# Designing a nanobody against ATP synthase subunit delta

The target is ATP synthase subunit delta from Clostridium botulinum: MYEYLDRRYALALYEVAEENNKVDEYLKDLKEVVNIIKNSEDICKILKHPEINTSRKKEIFTELFKDKVDDKILSFLLVLIEKDRILYLEEKLKEMEKIYLEKNNMILANVKTVIPLLKEEREELIEKLGNKYNKKIILEEEIDKSIIGGVYVRVGDDVLDGTLSTRLKDIKKMMLKRE

The starting nanobody, numbered sequentially along its chain: QVQLVESGGGLVQAGGSLRLSCAASGRLFGMRVVGWFRQAPGKEREIVGAIYLYRGNPYYADSVRGRVTISRDYAQNTVYLQMNSLKPEDTAVYYCAANNALFQTLGYDEDDYDYWGQGTQVTVSS

Predicted structure:
């Protein structure tokens, strides 16, 4: 429910992207803009500054992005500034990514390991998760030396233990042998 | 399309520091991952570290953990590898690489990267 507005904005942009056959491009443009905003204290200060009016924020964003992103992406950013939603751009991106995954029968699996997965370990994990969820698995891997047991897997809201844990044992054994 | 060029390599004494740069001619920060690899003479190319460009979460190989930092400079369209406390075993050709896929598994292996630089030599003397 609190994500309703984010998904509405994201779906609207996604539909424009599909109409223009530019879904991949729009997603890349949004990711780039979000990265720039998150990693620029000056831009964040400008967006949060109560004395900088909407017209000025729109001018600054036009100067920053006009020739860097698709014109429709720039228009989307300017709409978000007008609606006082620009600080939540990352949430719109996350919703657009969810729509992309849904439309492509994909699901994202967050994996934390003590050491990097080998190629064959990664392939085995993708196969096991794909069979369980009947979807194409996209792994997002992170090394975390502090995790207990050497491997932690989350798919959506599921934290994998129980029946899949036997298969994680095999992968865990392979990884621990390499330590 | 992205073209990658490494720079900043050279000769340094053990214990010293170097910062390598990976400059791009294309839209680097629309990509998912940048990785740094190295290849010592007669050895296989190995990962040094990688960073999710969107999330900013870095990974570092154990052989360099605590001695390297990967950072990003959006204005210059560049990713850096800061290396400190260099050892003679760090001598290698260093490569940067990038992955252009929107949703792909993180690349710990060479085959997971689409774009490669030409490499820059780092030599650490005793």
């Amino acid at each position: 429910m609190y994500e309703y507005l984010d998904r509405r904005y994201a779906l609207a942009l996604y539909e424009v992207a599909e109409e223009n056959n530019k879904v991949d491009e729009y997603l890349k443009d949004l990711k780039e803009v979000v990265n720039i905003i998150k990693n620029s204290e000056d831009i964040c200060k400008i967006l949060k500054h109560p004395e900088i009016n909407t017209s000025r924020k729109k001018e600054i964003f036009t100067e920053l992005f006009k020739d860097k992103v698709d014109d429709k992406i720039l228009s989307f950013l300017l709409v978000l500034i007008e609606k006082d939603r620009i600080l939540y751009l990352e949430e719109k991106l996350k919703e657009m990514e969810k729509i992309y995954l849904e439309k492509n029968n994909m699901i994202l699996a967050n994996v934390k390991t003590v050491i990097p997965l080998l190629k064959e370990e990664r392939e085995e994990l993708i196969e096991k998760l794909g069979n369980k969820y009947n979807k194409k698995i996209i792994l997002e891997e992170e090394i975390d030396k502090s995790i207990i047991g050497g491997v932690y897997v989350r798919v959506g809201d599921d934290v994998l233990d129980g029946t899949l844990s036997t298969r994680l044992k095999d992968i865990k054994k392979m990884m621990l042998k390499r330590e | 399309q992205v073209q990658l060029v490494e720079s900043g390599g050279g000769l340094v004494q053990a214990g010293g520091s170097l910062r390598l740069s990976c400059a791009a001619s294309g839209r680097l920060f629309g990509m998912r991952v940048v990785g740094w690899f190295r290849q010592a003479p007669g050895k296989e190319r190995e990962i040094v570290g990688a960073i999710y460009l969107y999330r900013g979460n870095p990974y570092y190989a154990d052989s360099v953990r605590g001695r390297v930092t990967i950072s990003r400079d959006y204005a210059q369209n560049t990713v850096y590898l800061q290396m400190n406390s260099l050892k003679p075993e760090d001598t290698a050709v260093y490569y940067c690489a990038a992955n252009n896929a929107l949703f792909q598994t993180l690349g710990y292996d060479e085959d997971d990267y689409d774009y490669w630089g030409q490499g820059t030599q780092v030599t650490v003397s005793s």

All structures here are computed, so every effect on binding is a prediction rather than a measurement.

## CDR1 and CDR2

The binder's M31 and Y52 have no steady contact with the target, so can M31->T and Y52->N make a difference? Predicted binding is stronger, and this mutant becomes the incumbent, the design to beat. Binder T31 only grazes target E32 and binder N52 has no steady partner, but binder N57 now packs against and hydrogen-bonds to target E142. The benefit may be indirect, with smaller side chains letting the loops settle differently.

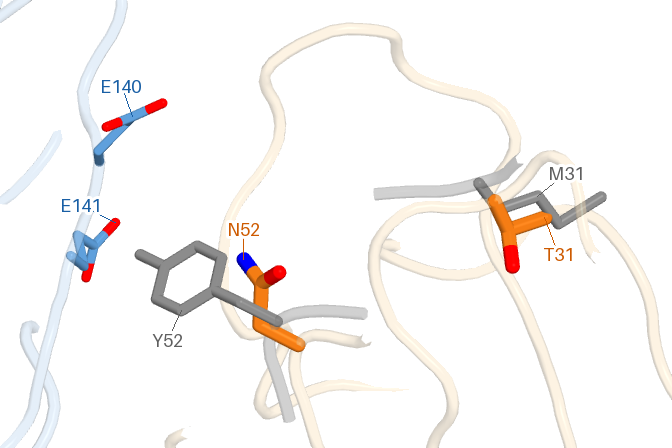
M31->T and Y52->N with target E140 and E141; old side chains are gray, new ones orange and target residues blue. Here and below, any dashes link polar atoms that lie close in one sampled model; only those that persist from model to model count as bonds in the text.

What about F29->L and Y59->M, where the binder's F29 brushes target E32 and its Y59 rests on target P116? Predicted binding is much weaker, so the incumbent stays. The mutant cannot be placed on the target with confidence. Aromatic rings stack well on proline, and flexible methionine may be a poor substitute, though either replacement could be responsible.

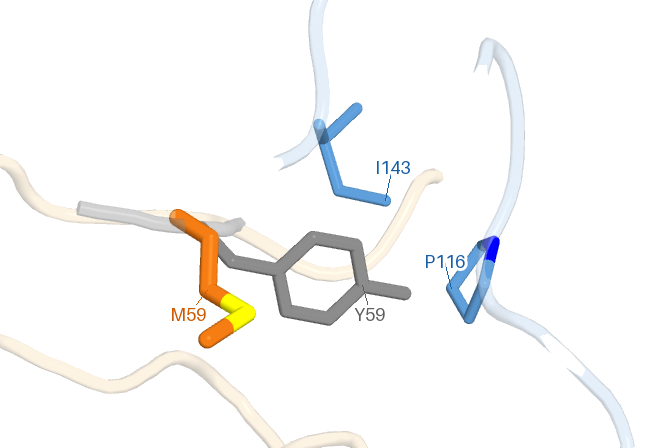
Y59->M, laid onto the incumbent's pose, with target P116 and I143.

Binder L28 packs against target E32, I36 and K68, while binder N57 holds its hydrogen bond to target E142. How does L28->T with N57->I fare? It is set aside, with far weaker predicted binding and no reliable pose. Threonine may cover the target's I36 less well than leucine, and isoleucine offers no side-chain hydrogen bond to a glutamate.

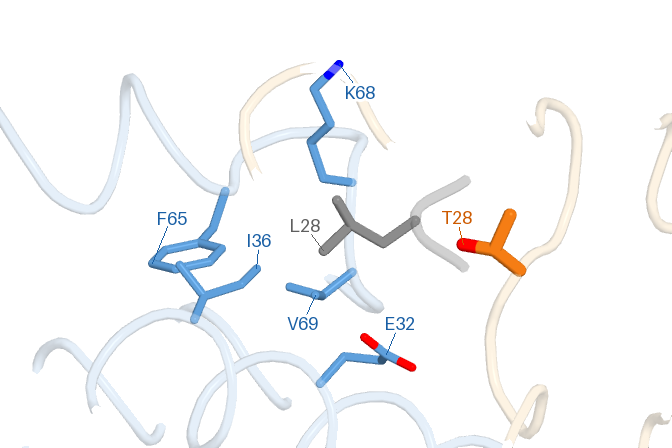
L28->T, laid onto the incumbent's pose, with target E32, I36, F65, K68 and V69.

Suppose that same leucine grows, L28->W, while T31->E changes the threonine grazing target E32? Predicted binding is weaker and the pose uncertain, so neither is kept. Tryptophan may be too bulky for the leucine's place, and the new glutamate could repel the target's E32.

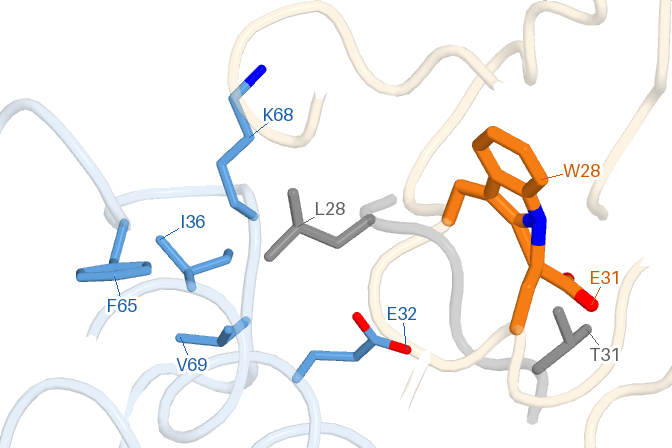
L28->W and T31->E, laid onto the incumbent's pose, with target E32, I36, F65, K68 and V69.

## CDR3 and the neighboring loops

Does side-chain branching matter, as in L53->I and L102->I? Binder L53 makes a backbone hydrogen bond to target N35. Binder L102 packs among target D24, L27, K28 and Y100, and its backbone bonds to target K31. The incumbent holds, as predicted binding is weaker. Binder I102 keeps all those contacts, but I53 loses the hydrogen bond and N57 stops packing on target E142. That points tentatively to position 53, where branching near the backbone may shift the loop.

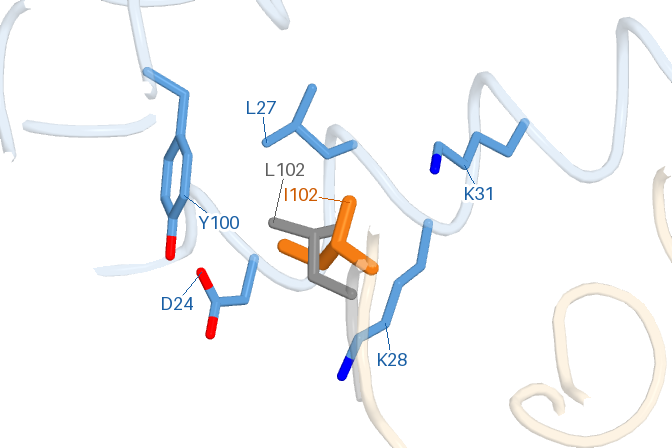
L102->I with target D24, L27, K28, K31 and Y100.

Next to that leucine, binder F103 lies against target E97, Y100, L101, L108 and I138. What follows from making both acidic, with L102->D and F103->E? Much weaker predicted binding follows, with no dependable pose, and the pair is dropped. Burying carboxylates on a largely hydrophobic surface probably costs their hydration and returns little.

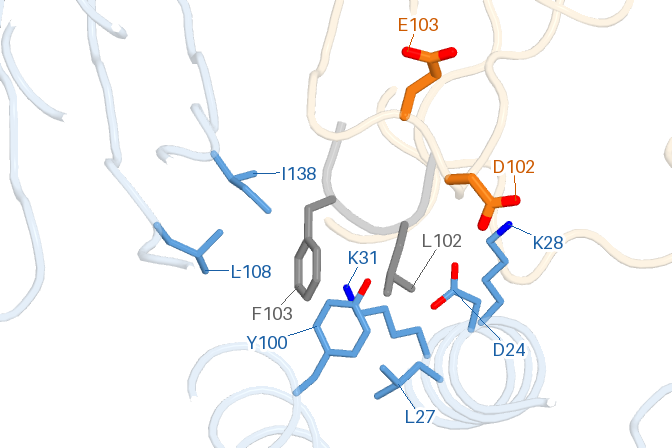
L102->D and F103->E, laid onto the incumbent's pose, with target D24, L27, K28, K31, Y100, L108 and I138.

Binder R32 lies against the similarly charged target K31, binder N100 hydrogen-bonds to target K28, and binder Y108 packs on target P116 and I143. What do R32->Y, N100->D and Y108->F do together? They give stronger predicted binding and a new incumbent. Binder Y32 has no steady contact, D100 forms a salt bridge with target K28, and F108 adds packing on target E141. Salt bridges also appear from binder D62 to target K145 and from binder D111 to target K119. Better charge matching around the target's lysines is a plausible cause, though no single replacement can be credited.

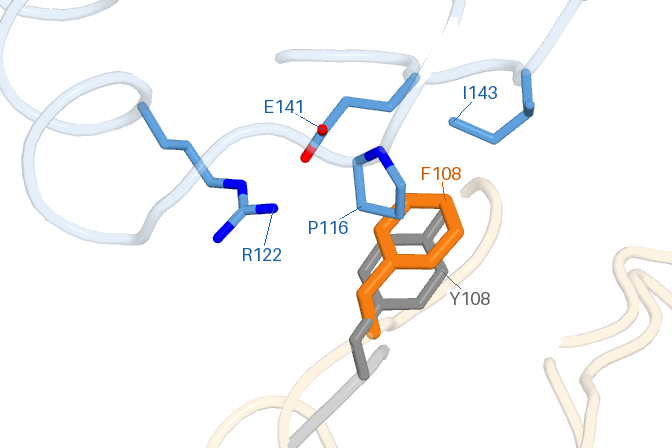
Y108->F with target P116, R122, E141 and I143.

How about moving a proline, with P58->T and Q104->P, when neither old residue steadily touches the target? Predicted binding is stronger again, and both are carried forward. Binder T58 remains without a steady partner, P104 skims target K31 and E140, and R55 gains a salt bridge to target E142. Meanwhile binder Y54 loses contact with target V34 and E90, and binder L102 with target K28. These mixed changes do not explain the result, although proline might stiffen CDR3 in a useful shape.

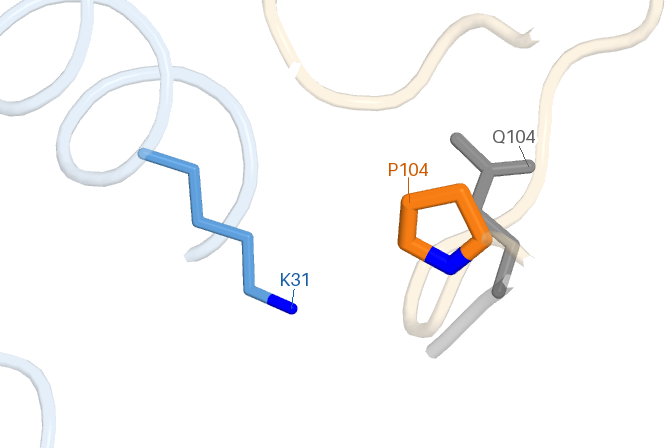
Q104->P with target K31.

By now binder T31 packs on target K28 and K31, and binder F108 on target P116, E141 and I143. What happens with two amides, T31->N and F108->Q? The mutant is rejected, its predicted binding far weaker. Binder N31 keeps the threonine's contacts, but Q108 leaves the ring's site and only brushes target L117 and R122. Binder Y59 also lets go of target I143, and the salt bridges to target E142 and K145 disappear. The likeliest cause is the loss of aromatic cover over the target's proline and isoleucine.

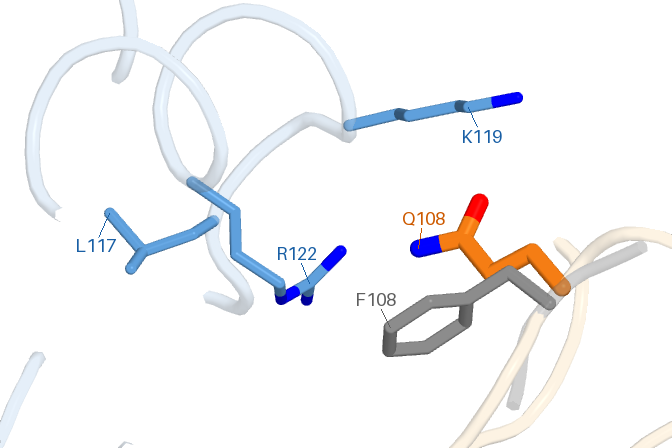
F108->Q, with the incumbent laid onto the new pose, alongside target L117, K119 and R122.

Consider F29->R, L53->T and P104->R. Binder F29 has no steady contact, L53 has its backbone bond to target N35, and P104 skims target K31 and E140. Where does this combination land? Predicted binding is weaker, and the incumbent remains. Binder R29 does form a salt bridge with target D29, but R104 finds no steady partner and T31 loses its packing. Binder T53, branched like the earlier isoleucine, likewise loses the bond to target N35. An exposed ion pair apparently cannot offset the other changes.

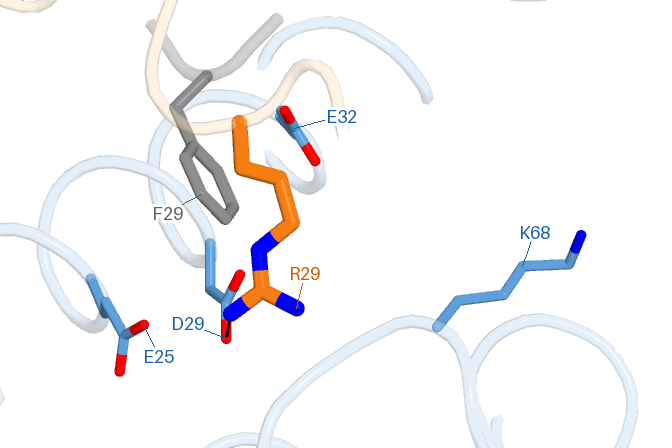
F29->R, with the incumbent laid onto the new pose, alongside target E25, D29, E32 and K68.

Binder L102 currently packs on target L27 and Y100, with its backbone bond to target K31, while binder L106 just reaches target E141. What comes of L102->M and L106->Y? Predicted binding is much weaker, and both are discarded. Yet binder M102 adds target D24 and K28 to its contacts, and Y106 packs on target E141. The losses lie elsewhere: binder T105's hydrogen bond to the backbone of target E141, F108's packing on that residue, and R55's bridge to target E142. The tyrosine may crowd its neighbors off this strand.

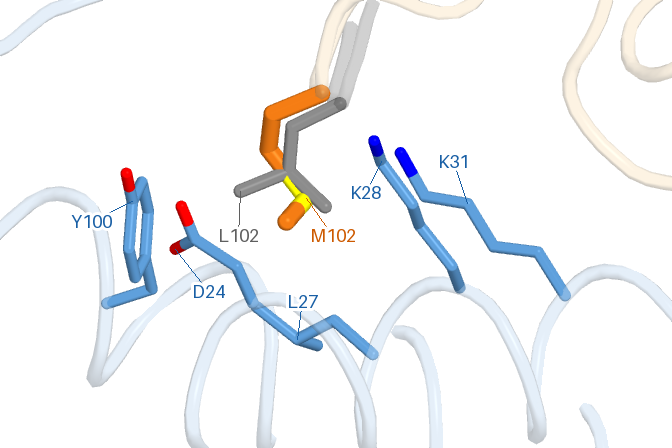
L102->M with target D24, L27, K28, K31 and Y100.

## The rim and the center of the interface

What if an arginine leaves one edge and another arrives elsewhere, through R27->H and Y59->R? Binder R27 lightly touches target D29, E32 and K68, and binder Y59 packs on target P116 and I143. Weaker predicted binding leaves the incumbent in place. Binder H27 still grazes target E32 and K68, while R59 trades the ring's packing for a salt bridge to target E141. Binder L53's bond to target N35 and R55's bridge to target E142 also go. The new ion pair seems a poor exchange for hydrophobic contact.

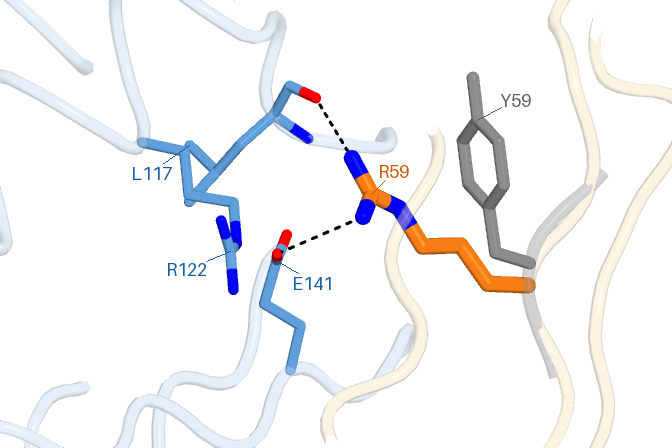
Y59->R, with the incumbent laid onto the new pose, alongside target L117, R122 and E141.

Now take Y59->F, L102->S and F103->K, changing the tyrosine on target P116 and I143 and the two residues flanking target Y100. What is the result? Predicted binding is far weaker, no convincing pose emerges, and nothing is kept. Phenylalanine preserves the ring at binder position 59, so suspicion falls mainly on CDR3, where serine is small and polar and lysine brings charge to a hydrophobic site.

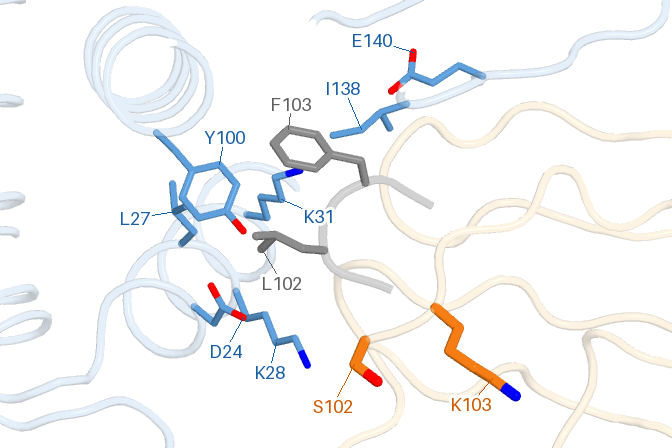
L102->S and F103->K, laid onto the incumbent's pose, with target D24, L27, K28, K31, Y100, I138 and E140.

Binder R27 only brushes target D29, E32 and K68, and binder F29 has no steady partner. Will R27->A and F29->D register? They do: predicted binding is weaker, and the incumbent stands. Binder A27 has no steady contact, and the binder's new D29 sits against target E32, acid beside acid. Binder R55's bridge to target E142 and T105's bond to target E141 are lost too. Repulsion may contribute, but every mutant lacking binder F29 has fared worse, so its ring might also support the loop.

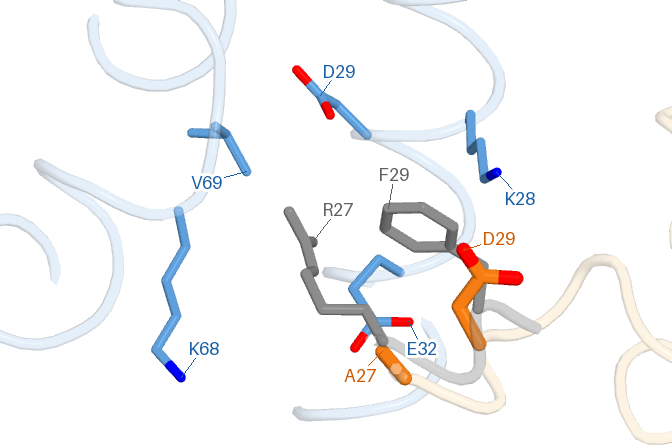
R27->A and F29->D with target K28, D29, E32, K68 and V69.

What of G30->K and L102->E, which put charges in place of a glycine grazing target E32 and N35 and the leucine on target L27 and Y100? This mutant has much weaker predicted binding and no trustworthy pose, so it goes no further. Although opposite charges are nearby for both, the glycine's spot may lack room for a side chain, and glutamate probably suits the leucine's hydrophobic site poorly.

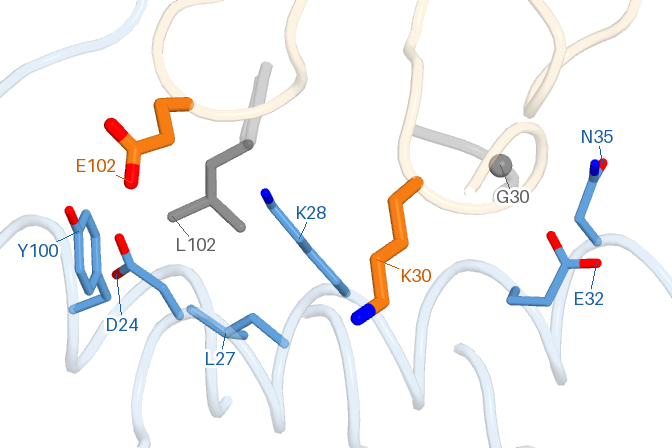
G30->K and L102->E, laid onto the incumbent's pose, with target D24, L27, K28, E32, N35 and Y100.

## CDR2 and the target's helices and strand

Binder Y54 packs on target K31 and L93, and binder N57 now barely reaches target E141 and E142. How do Y54->W and N57->S compare? With stronger predicted binding, this mutant takes over as incumbent. Binder W54 extends the packing to target V34 and N35, and S57 sits against target E142. The broader ring probably covers the helical surface better, though serine may share the credit. The gain comes despite losing binder L53's bond and Y74's packing to target N35, and R55's bridge to target E142, so none of these appears essential.

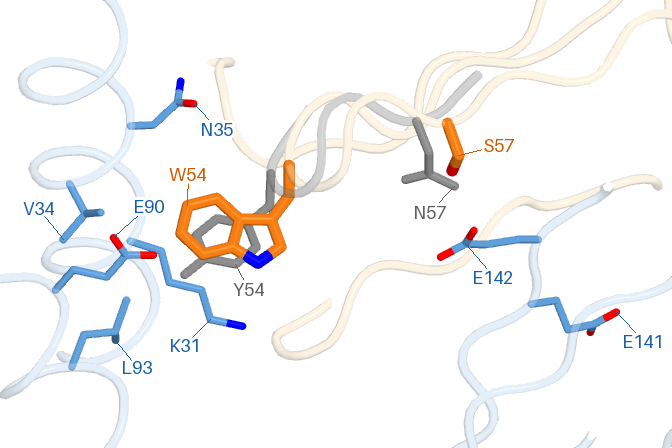
Y54->W and N57->S with target K31, V34, N35, E90, L93, E141 and E142.

In this incumbent, binder T31 hydrogen-bonds to target K28 and E32 and packs on target K31 and E32. What happens if T31->S accompanies W54->R, replacing the ring on target K31, V34, N35 and L93? Predicted binding is far weaker, the pose is uncertain, and both are declined. Serine keeps the hydroxyl, so arginine is the likelier cause, removing the ring and placing positive charge near the target's K31.

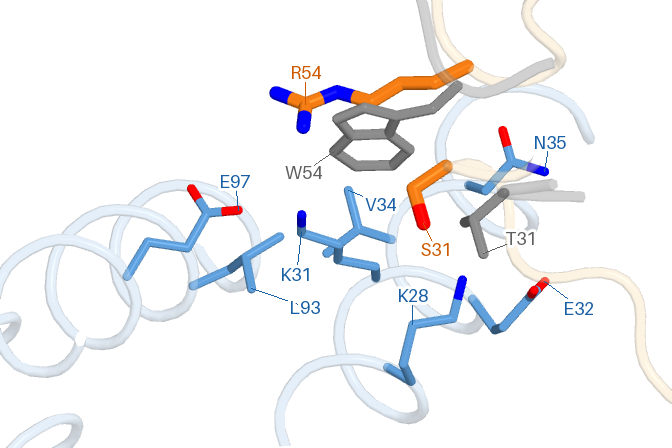
T31->S and W54->R, laid onto the incumbent's pose, with target K28, K31, E32, V34, N35, L93 and E97.

Binder R55 forms a salt bridge with target E140, which binder P104 also skims, along with target K31. What do R55->N and P104->T bring? The incumbent survives, since predicted binding is much weaker and the mutant has no well-defined pose. Asparagine lacks arginine's charge and reach, and threonine may loosen CDR3; their effects cannot be separated.

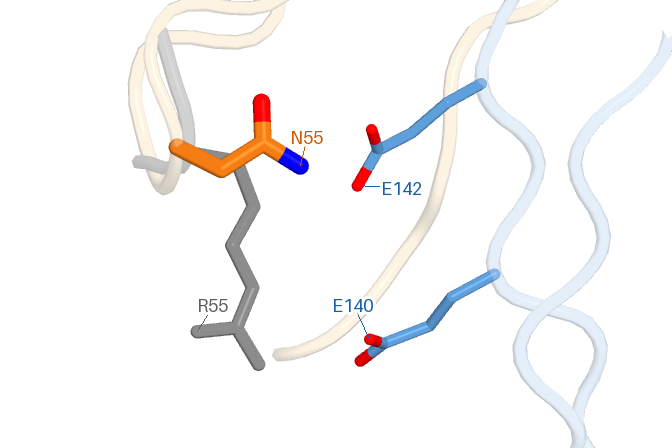
R55->N, laid onto the incumbent's pose, with target E140 and E142.

## What the target asks of a binder

The best design carries M31->T, R32->Y, Y52->N, Y54->W, N57->S, P58->T, N100->D, Q104->P and Y108->F. Its modelled interface is confident, and its predicted binding is far stronger than the starting nanobody's.

Its sequence is: QVQLVESGGGLVQAGGSLRLSCAASGRLFGTYVVGWFRQAPGKEREIVGAINLWRGSTYYADSVRGRVTISRDYAQNTVYLQMNSLKPEDTAVYYCAANDALFPTLGFDEDDYDYWGQGTQVTVSS

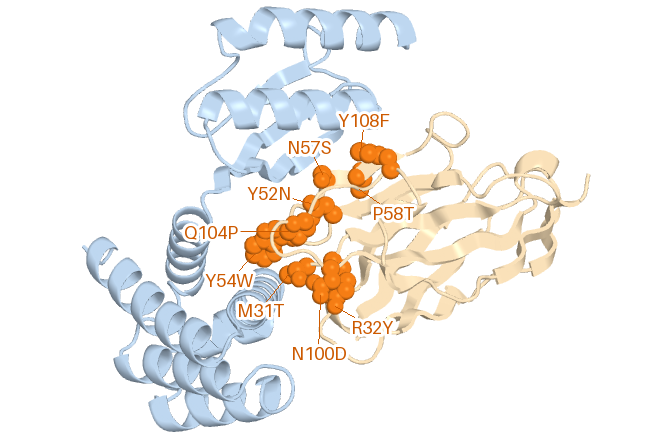
The final complex, with the target pale blue, the binder pale orange and side chains that differ from the start as orange spheres.

Since replacements always came in groups, preferences at single positions are inferences. The predictions favor hydrophobic cover in several places. Binder L102 and F103 occupy the surface formed by target L27, Y100, L101, L108 and I138. Binder W54 covers target V34 and L93, the rings of binder Y59 and F108 cover target P116 and I143, and binder L28 rests on target I36.

Around these, the predictions favor matched polar partners: binder D100 for target K28, D111 for target K119 and R55 for target E140. Binder T31 bonds to target K28 and E32, and binder T105 to the backbone of target E141. Glycine at binder position 30 and proline at 104 may help shape the loops.

They disfavor charged or small polar residues at the hydrophobic sites, acids beside target E32, positive charge beside target K31, branching near the backbone at binder position 53, and perhaps extra bulk at binder positions 28 and 106. A new salt bridge is not expected to be worth the loss of a well-placed ring.